# Reshaping a nanobody interface against a CopG domain protein

Target, a bacterial ribbon-helix-helix protein CopG domain-containing protein: MPPNPEDSTPTIPVERIQTGVRLEKQLVKVLKALAEHKDMTLGELLEGVLLHALEGKQPFSKDTLALIAQLRTIYGMQIDASSSHRLRDKRGA

Starting binder, a nanobody of 115 residues: QLQLVESGGGLVQAGGSMRLSCAASRNVELWEVGWHRQAPGKQRELVAKIVWQEISYADSVKGRFTISRDNTKNTVYLQMNSLKVEDTAVYYCAALRPRSGTLYWGQGTQVTVSS

A model of the two together, with the target as the first chain:
């Protein structure tokens, strides 16, 4: 007999798909560094952030926001949410 | 992989307070981390959990127990106030690893509430 499962929340089977997106370079570096620090895949981090955003909830504690601020400085990430409609690809790679 | 070590259990009189600690071997802040308990002859039940910024409690402990964490120490706490004999159980810390969905358990710490 397998042990009785004891879970805080039942698992939810889902089907994940892979899709490509283009995101600003420094933003991606910050997100990847954060995911690694938290031992999560980038996809899992993004799912959590997006679920919080869709529910109108704050995903990060003050401690994690402080870490993010440090990562932004390290990677030179100067954009913020107020600039989201003003971002444009640089001409000529 | 992940190690969880509970501490702080023991004997306490009804109406008293006790604080349990769960030290993790790495940062688990965005993971699901919770406290479960198992009384003799009963199924293990969730007591409290924290997932990202979301905290929830079992109805039987709402208002008496508080889950919190200190991310600088990778530690999750359970503050238990107004303890009842019915709270007597082995308390386990559990953490759900996002990447694999693996549920890691600590060894448990006994809490005994005497009348």
């Amino acid at each position: 007999m397998p042990p009785n499962p004891e879970d805080s929340t039942p698992t939810i089977p889902v089907e994940r798909i892979q899709t490509g997106v283009r995101l600003e370079k420094q933003l991606v570096k910050v997100l990847k560094a954060l995911a690694e620090h938290k031992d999560m895949t980038l996809g899992e981090l993004l799912e959590g952030v997006l679920l919080h955003a869709l529910e109108g909830k704050q995903p990060f504690s003050k401690d994690t926001l402080a870490l993010i601020a440090q990562l932004r400085t390290i990677y030179g990430m100067q954009i913020d949410a107020s600039s989201s409609h003003r971002l444009r690809d640089k001409r000529g790679a | 992989q992940l190690q969880l070590v509970e501490s702080g259990g023991g004997l306490v009189q009804a109406g008293g307070s006790m604080r349990l600690s769960c030290a993790a071997s790495r940062n688990v802040e965005l993971w699901e981390v919770g406290w479960h308990r198992q009384a003799p002859g009963k199924q293990r039940e969730l007591v409290a959990k924290i997932v990202w910024q979301e905290i929830s409690y079992a109805d039987s402990v709402k208002g008496r127990f508080t889950i919190s964490r200190d991310n600088t120490k990778n530690t999750v706490y359970l503050q238990m106030n107004s303890l009842k004999v019915e709270d007597t159980a082995v308390y386990y810390c559990a953490a759900l690893r996002p990447r694999s969905g693996t549920l890691y358990w600590g060894q448990g710490t006994q809490v005994t509430v005497s009348s």

Numbering runs sequentially along each chain and follows no antibody scheme. The target site has a largely nonpolar patch built from Met40, Leu45, Gly48, Val49, His52, Pro59 and Phe60. Around it lie the acidic Glu36, Asp39 and Glu44, the basic Lys38 and Lys57, and the polar Ser61 and Thr64.

The starting binder covers the patch with Leu30 of CDR1 and Trp52 of CDR2, while its CDR3 meets the acidic residues and the target's N-terminal segment. All structures and outcomes here are computed, and none has been confirmed by experiment. Each design is made from the incumbent, the best design so far, and compared with it.

## R26G+E29R+E54H+R99L

At a first look, R26G+E29R+E54H+R99L seems to hurt predicted binding badly. No reliable pose emerges, so only the old contacts can guide us. Binder Glu29 and Glu54 pair with target Lys38 and Lys57, and binder Arg99 with target Glu36 and Asp39. Removing or reversing these charges plausibly spoils the electrostatic match, though no single replacement can be blamed.

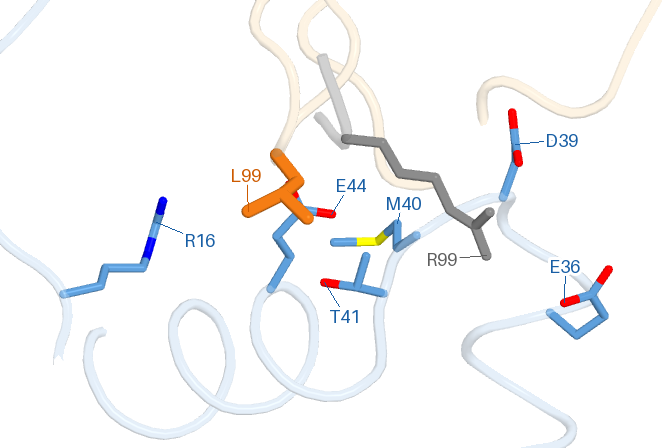
R99L laid onto the incumbent's pose, with the old side chain gray, the new one orange, and target residues including Glu36, Asp39 and Met40 blue. Dashes in these pictures mark polar contacts in a single prediction; a bond that most other predictions lack is treated as absent in the text.

## L30F

The expected effect of L30F on affinity is detrimental. Binder Leu30 nestles against target Lys38, Met40 and Phe60, whereas the phenylalanine variant cannot be placed with confidence. Both side chains are hydrophobic, so the difficulty is probably the ring's size or rigid shape.

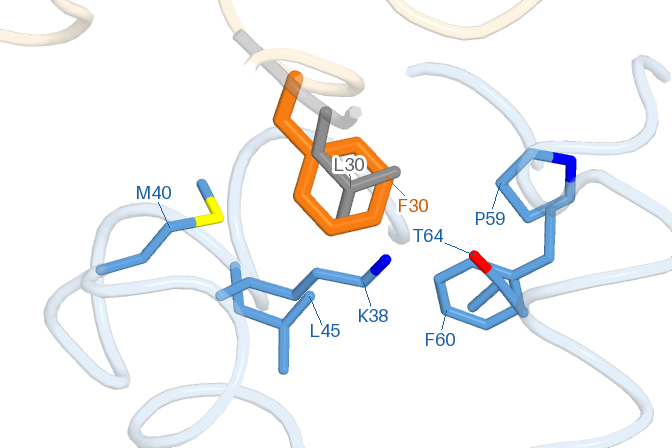
L30F among target Lys38, Met40 and Phe60.

## Q53N+P98S+R99Y+L103E

With Q53N+P98S+R99Y+L103E, modelled binding weakens. Binder Tyr99 lies against target Arg16, Gly43, Glu44 and Glu47, giving up the arginine's salt bridges, and binder Ser98 loses the proline's contact with target Met40. New hydrogen bonds, from binder Asn53 to the target's Gln58 backbone and from binder Glu103 to target Ser8 and Thr9, apparently do not compensate.

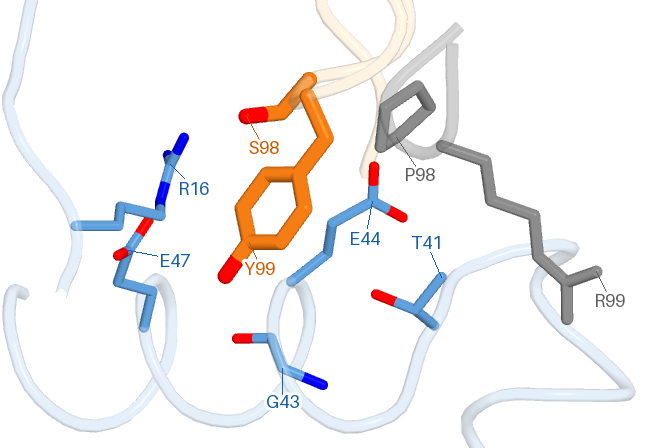
R99Y and P98S near target Arg16, Glu44 and Glu47, with the old binder laid onto the new pose.

## R26K

R26K is likely a wash for predicted binding. In CDR1, Arg26 hydrogen-bonds to the backbone of target His37 and rests against Asp39, while the lysine forms a salt bridge with that aspartate. The exchange appears even, and the starting design remains the incumbent.

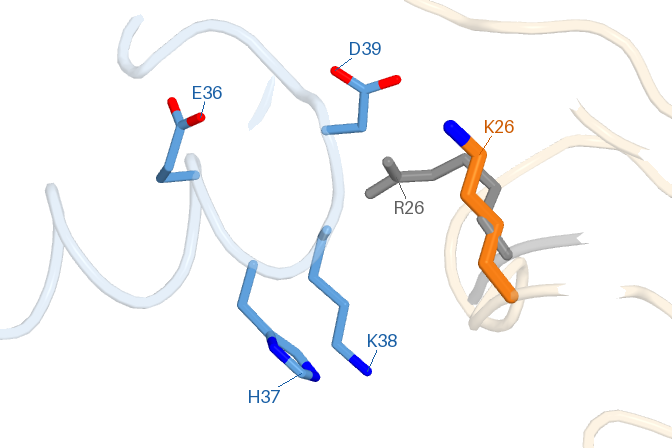
R26K beside target His37 and Asp39.

## R26N+E29N+Q53T+P98Q

Predicted binding strength for R26N+E29N+Q53T+P98Q is higher than for the incumbent. In CDR2, Thr53 keeps contact with target Phe60 and adds a hydrogen bond to the Gln58 backbone. Binder Asn29 hydrogen-bonds to target Lys38 and Thr64 without the former salt bridge. Binder Gln98 leans on target Glu44 in place of Met40, and binder Asn26 finds no lasting partner.

Elsewhere, binder Glu54 gains a hydrogen bond to target His52 and binder Leu96 meets target Thr9, while binder Arg99 loses target Glu36. A better seated CDR2 could explain the gain, but the replacements cannot be separated. All four carry forward in the new incumbent.

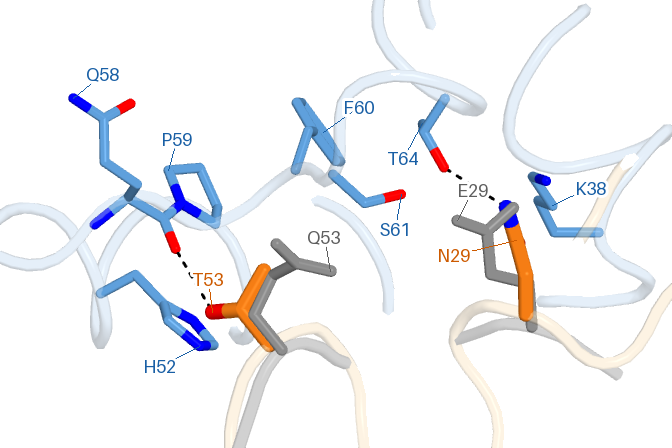
Q53T and E29N with target Lys38, Gln58, Phe60 and Thr64.

## N27D

On inspection, N27D seems to help predicted binding. The incumbent's Asn27, in CDR1, only grazes target His37 and Lys38. Aspartate hydrogen-bonds to the histidine and lies against the lysine in a salt bridge. The side chains are almost identical in size, so the added charge is the likely cause. Binder Asn29 also shifts from target Lys38 to Ser61, and framework Asn71 recovers its original hydrogen bond to target Asp63. This design becomes the incumbent.

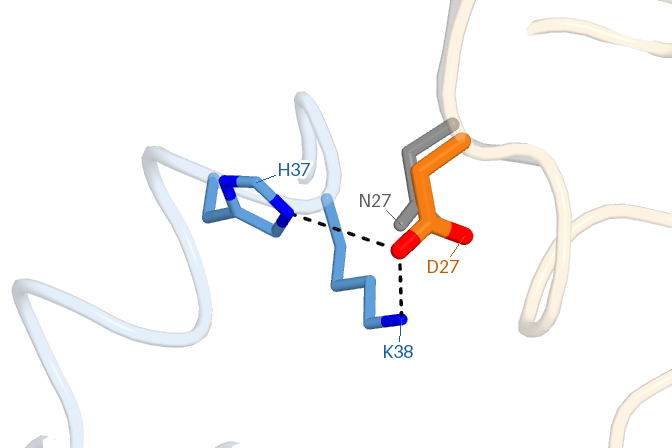
N27D beside target His37 and Lys38.

## L30T+T53V+R99S+L103N

The computed effect of L30T+T53V+R99S+L103N on affinity is strongly detrimental, and the binder has no dependable placement. In the binder, Thr30 offers less nonpolar surface, Val53 has no hydroxyl for the target's Gln58 backbone, and Ser99 has no charge for target Asp39. Any of these losses could contribute.

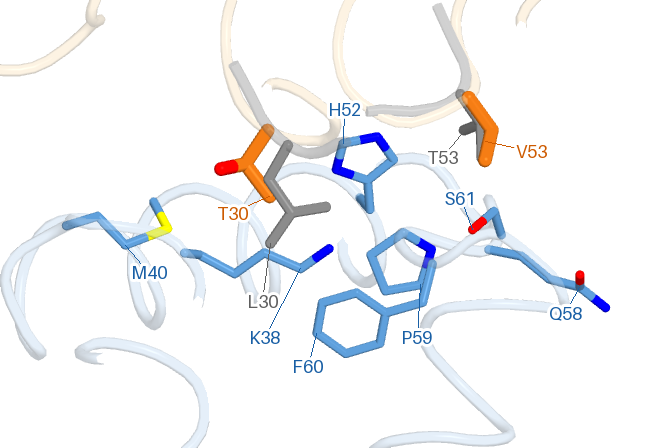
T53V and L30T near target Met40, Gln58 and Phe60.

## R99N

With R99N, predicted binding weakens sharply. In CDR3, Arg99 stretches along target Asp39, Met40 and Thr41 and pairs with the aspartate's charge. The short, neutral asparagine hydrogen-bonds to target Glu44 instead, and the binder also loses hydrogen bonds from its other loops to target Ser61 and His52. This isolated replacement suggests that arginine's reach and charge help position the whole binder.

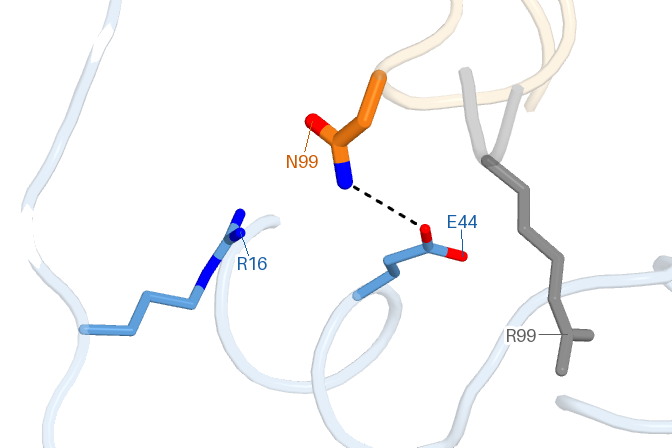
R99N near target Arg16 and Glu44, with the old binder laid onto the new pose.

## E32L+R97K+Q98R+L103R

E32L+R97K+Q98R+L103R is likely a major setback for modelled binding. The local contacts look reasonable: binder Lys97 keeps the salt bridge to target Asp39, binder Arg98 stays against target Glu44, and binder Arg103 gains a salt bridge to target Asp7. Binder position 32 remains marginal. However, the binder's unchanged Arg99 trades its pairing with target Asp39 for Glu47, close to the positive target Arg16. That rearrangement may outweigh the gain.

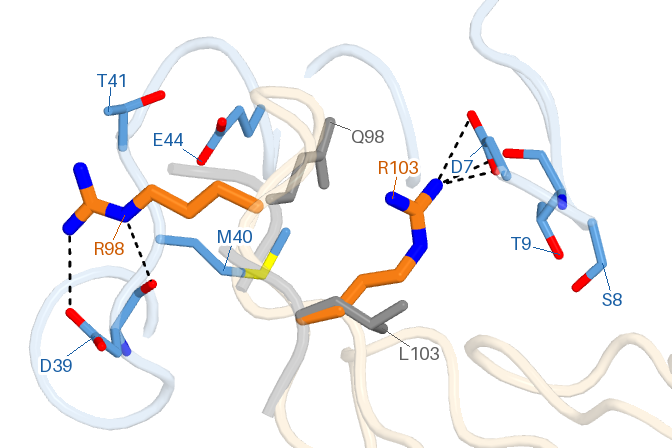
Q98R and L103R with target Asp7, Thr9 and Glu44.

## D27N+N29E+T53Q+R99Y

Computed binding strength for D27N+N29E+T53Q+R99Y is far lower than for the incumbent. Three replacements restore starting residues, and the salt bridge to target Lys38 passes from binder position 27 back to 29. Binder Tyr99 again sits by target Arg16, Gly43 and Glu44, away from Asp39, and binder Leu30 loses target Phe60. The missing arginine is a reasonable suspect, given R99N, but the reversions may add to the cost.

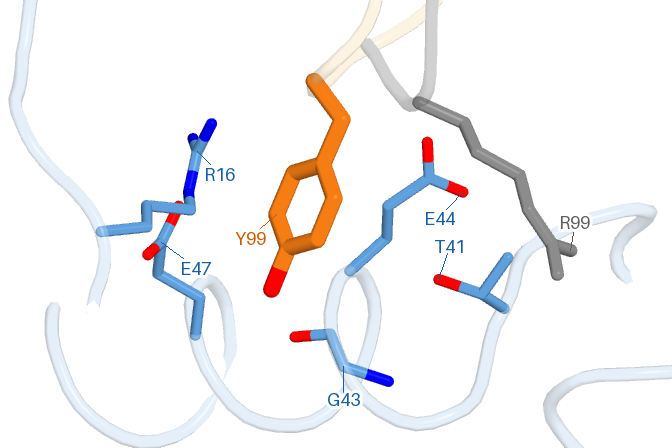
R99Y near target Arg16, Gly43 and Glu44, with the old binder laid onto the new pose.

## T53N+E54N+L96N+L103N

A quick look at T53N+E54N+L96N+L103N suggests severe harm to predicted binding. The variant yields no trustworthy complex. In the incumbent, Glu54 engages target His52 and Lys57, Thr53 holds the target's Gln58 backbone, and Leu96 touches target Thr9. Asparagine supplies neither glutamate's charge nor leucine's nonpolar surface, which may account for part of the loss.

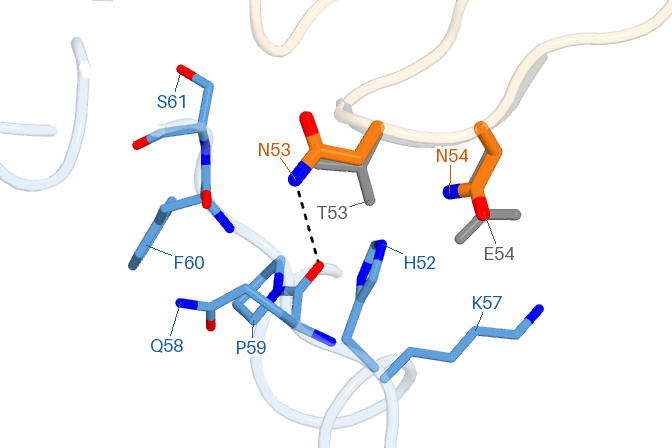
T53N and E54N beside target His52, Lys57 and Gln58.

## T53L

The effect of T53L on affinity is expected to be very detrimental. Binder Thr53 combines a hydrogen bond to the target's Gln58 backbone with contact on Phe60, whereas leucine leaves the pose uncertain. It is bulkier and has no polar group. Since the longer glutamine is accommodated in the starting design, lost polarity or awkward branching seems a better explanation than length alone.

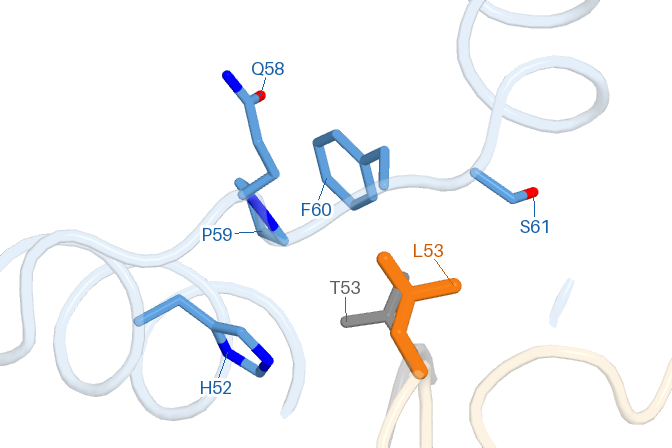
T53L next to target Gln58, Pro59 and Phe60.

## T53N+Q98P+S100T+L103E

With T53N+Q98P+S100T+L103E, computed binding weakens greatly. Binder Asn53 only brushes the target loop from Gln58 to Ser61, without the threonine's hydrogen bond. In CDR3, Pro98 returns to target Met40, Glu103 hydrogen-bonds to target Ser8, and binder position 100 still has no stable partner. A looser CDR2 may be responsible, although Asn53 does reach that backbone in an earlier design, so context seems to matter.

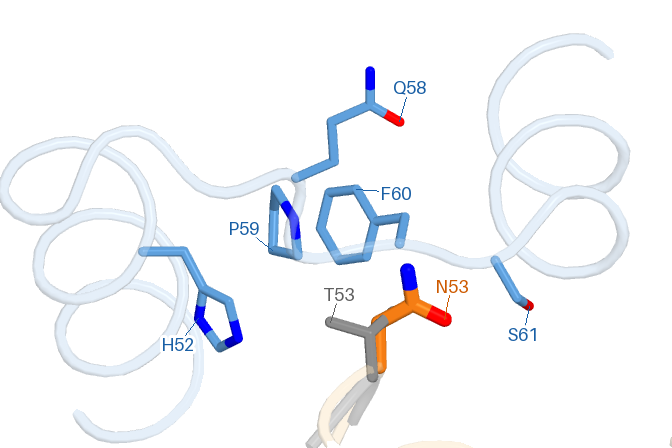
T53N alongside target Gln58, Pro59, Phe60 and Ser61.

## W52V

W52V is likely a large setback for predicted affinity. The indole of binder Trp52 spans target Leu45, Gly48, Val49, His52, Pro59 and Phe60, bridging a helix and the following loop. With valine, no convincing pose is found. A small hydrophobic side chain presumably cannot cover so broad a surface.

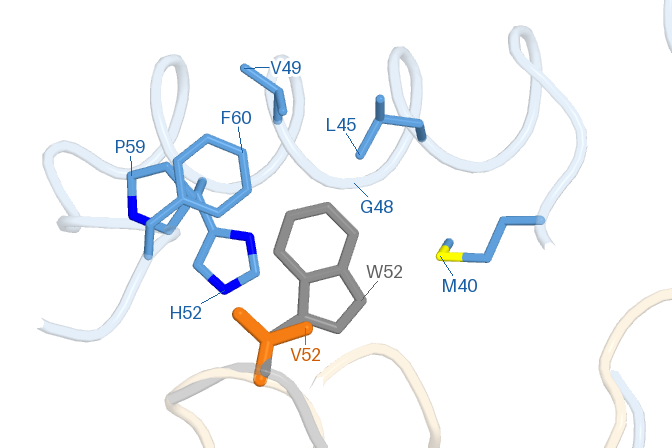
W52V laid onto the incumbent's pose, among target Leu45, Val49, His52 and Phe60.

## N26R+E32L+Q98P+L103Y

Modelled binding strength for N26R+E32L+Q98P+L103Y is lower than for the incumbent. Binder Arg26 regains target His37 and Asp39, binder Pro98 regains target Met40, and binder Leu32 and Tyr103 both engage target Thr9. Against this, the binder gives up Gln98's contact with target Glu44 and Asn29's hydrogen bond to target Ser61. The contacts do not clearly explain the decline.

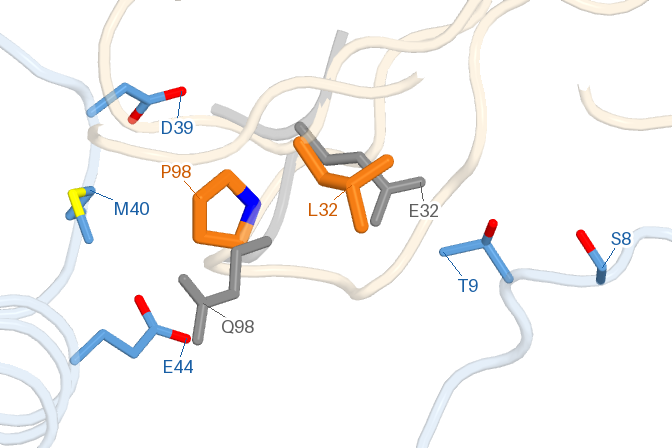
Q98P and E32L with target Thr9, Met40 and Glu44.

## L96Y

At first pass, L96Y seems neutral for predicted binding. Leu96, in CDR3, rests on target Thr9, while tyrosine only skims target Thr9 and Thr11. This contact probably contributes little, and the incumbent keeps its leucine.

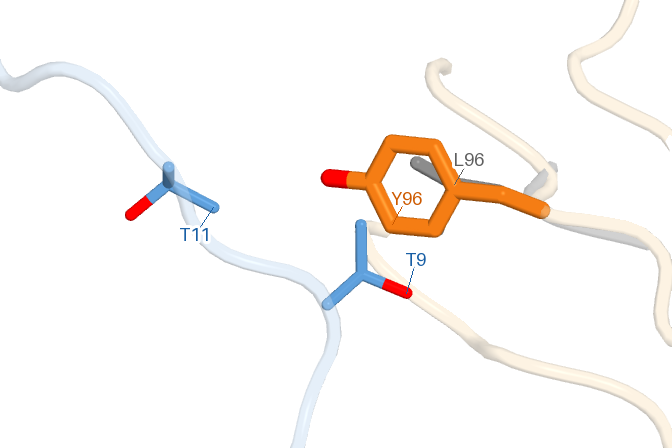
L96Y near target Thr9 and Thr11.

## L30Y

The predicted effect of L30Y on affinity is heavily detrimental. Binder Tyr30 still touches target Lys38 and Phe60, and adds hydrogen bonds to target Thr64 and the Pro59 and Ser61 backbones. But it loses target Met40, and its CDR1 neighbours Asp27 and Asn29 lose their hydrogen bonds to target His37 and Ser61. Together with L30F, this suggests that an aromatic ring fits poorly here, even when it finds polar partners.

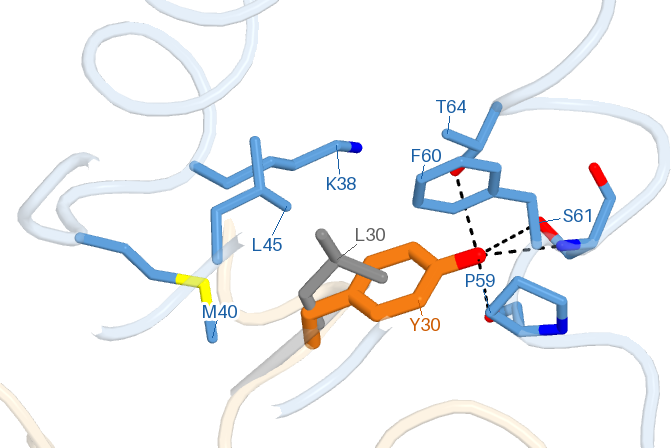
L30Y among target Lys38, Met40, Phe60, Ser61 and Thr64.

## D27P+L30F+W52G+R99E

With D27P+L30F+W52G+R99E, expected binding falls steeply, and the complex cannot be modelled reliably. The binder loses the charge that pairs with target Lys38 and the indole that covers the nonpolar patch. It also takes a ring at position 30 and an acid where its arginine faced target Asp39. Each is a plausible liability, but their shares are unknown.

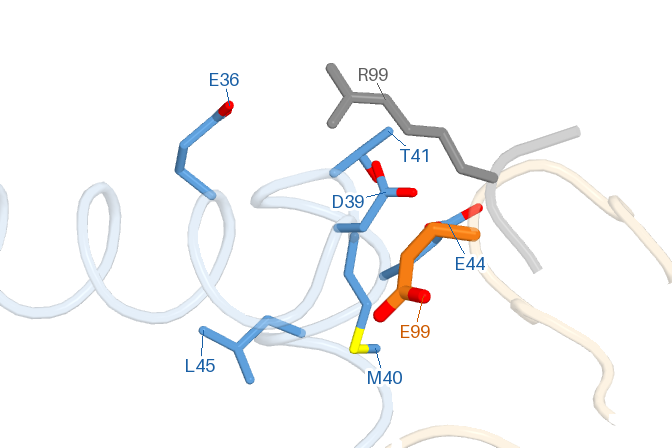
R99E laid onto the incumbent's pose, near target Glu36, Asp39 and Glu44.

## W52N+T53E+Q98N+R99Y

W52N+T53E+Q98N+R99Y is likely a serious setback for computed binding. There is no credible pose from which to read new contacts. The design removes both binder Trp52, over the nonpolar patch, and binder Arg99, paired with target Asp39, so the result agrees with the single replacements at those positions.

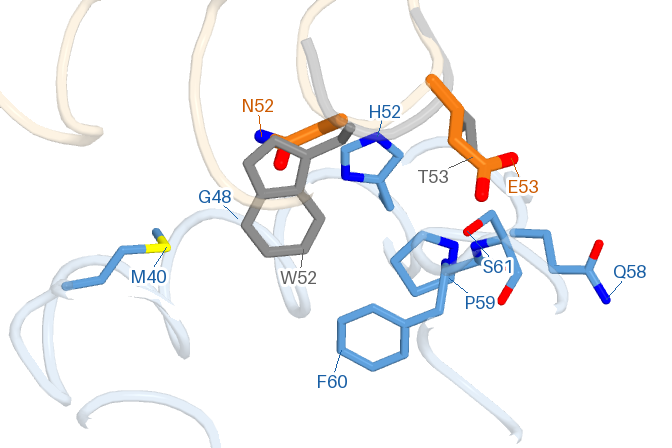
W52N and T53E laid onto the incumbent's pose, near target His52, Gln58 and Phe60.

## The best design: R26N+N27D+E29N+Q53T+P98Q

The best design overall is: QLQLVESGGGLVQAGGSMRLSCAASNDVNLWEVGWHRQAPGKQRELVAKIVWTEISYADSVKGRFTISRDNTKNTVYLQMNSLKVEDTAVYYCAALRQRSGTLYWGQGTQVTVSS

It is predicted to bind far better than the starting nanobody, with moderate confidence in the modelled interface.

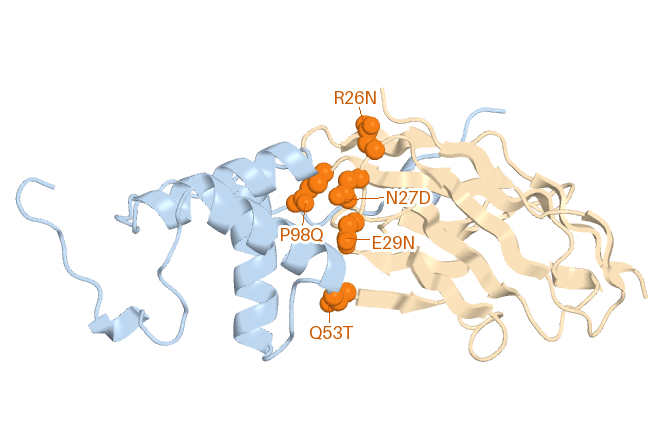
The whole final complex, with the target pale blue, the binder pale orange, and the side chains that differ from the start as orange spheres.

## What this target wants from a binder

The predictions favor a nonpolar core with a particular shape. A broad tryptophan at binder position 52 covers the target surface around Leu45, Val49 and Phe60, and a leucine at binder position 30 meets target Lys38, Met40 and Phe60.

Around that core, they favor matched charges: a long, positive Arg99 on the binder for target Asp39, and a short, negative Asp27 for target Lys38 and His37. At binder position 53 they favor threonine, compact and able to hydrogen-bond to the target's Gln58 backbone. Single replacements support each of these choices. Binder Asn29, Glu54, Arg97 and Gln98 add polar and packing contacts, but their individual value is untested. Binder positions 26 and 96 tolerate the single replacements tried.

The predictions argue against an aromatic ring at binder position 30, a small residue at 52, leucine at 53, and giving up the arginine at 99. They also give no sign that extra contacts with the target's N-terminal segment can make up for losses elsewhere. A new hydrogen bond or salt bridge is best judged by what happens to the contacts around it.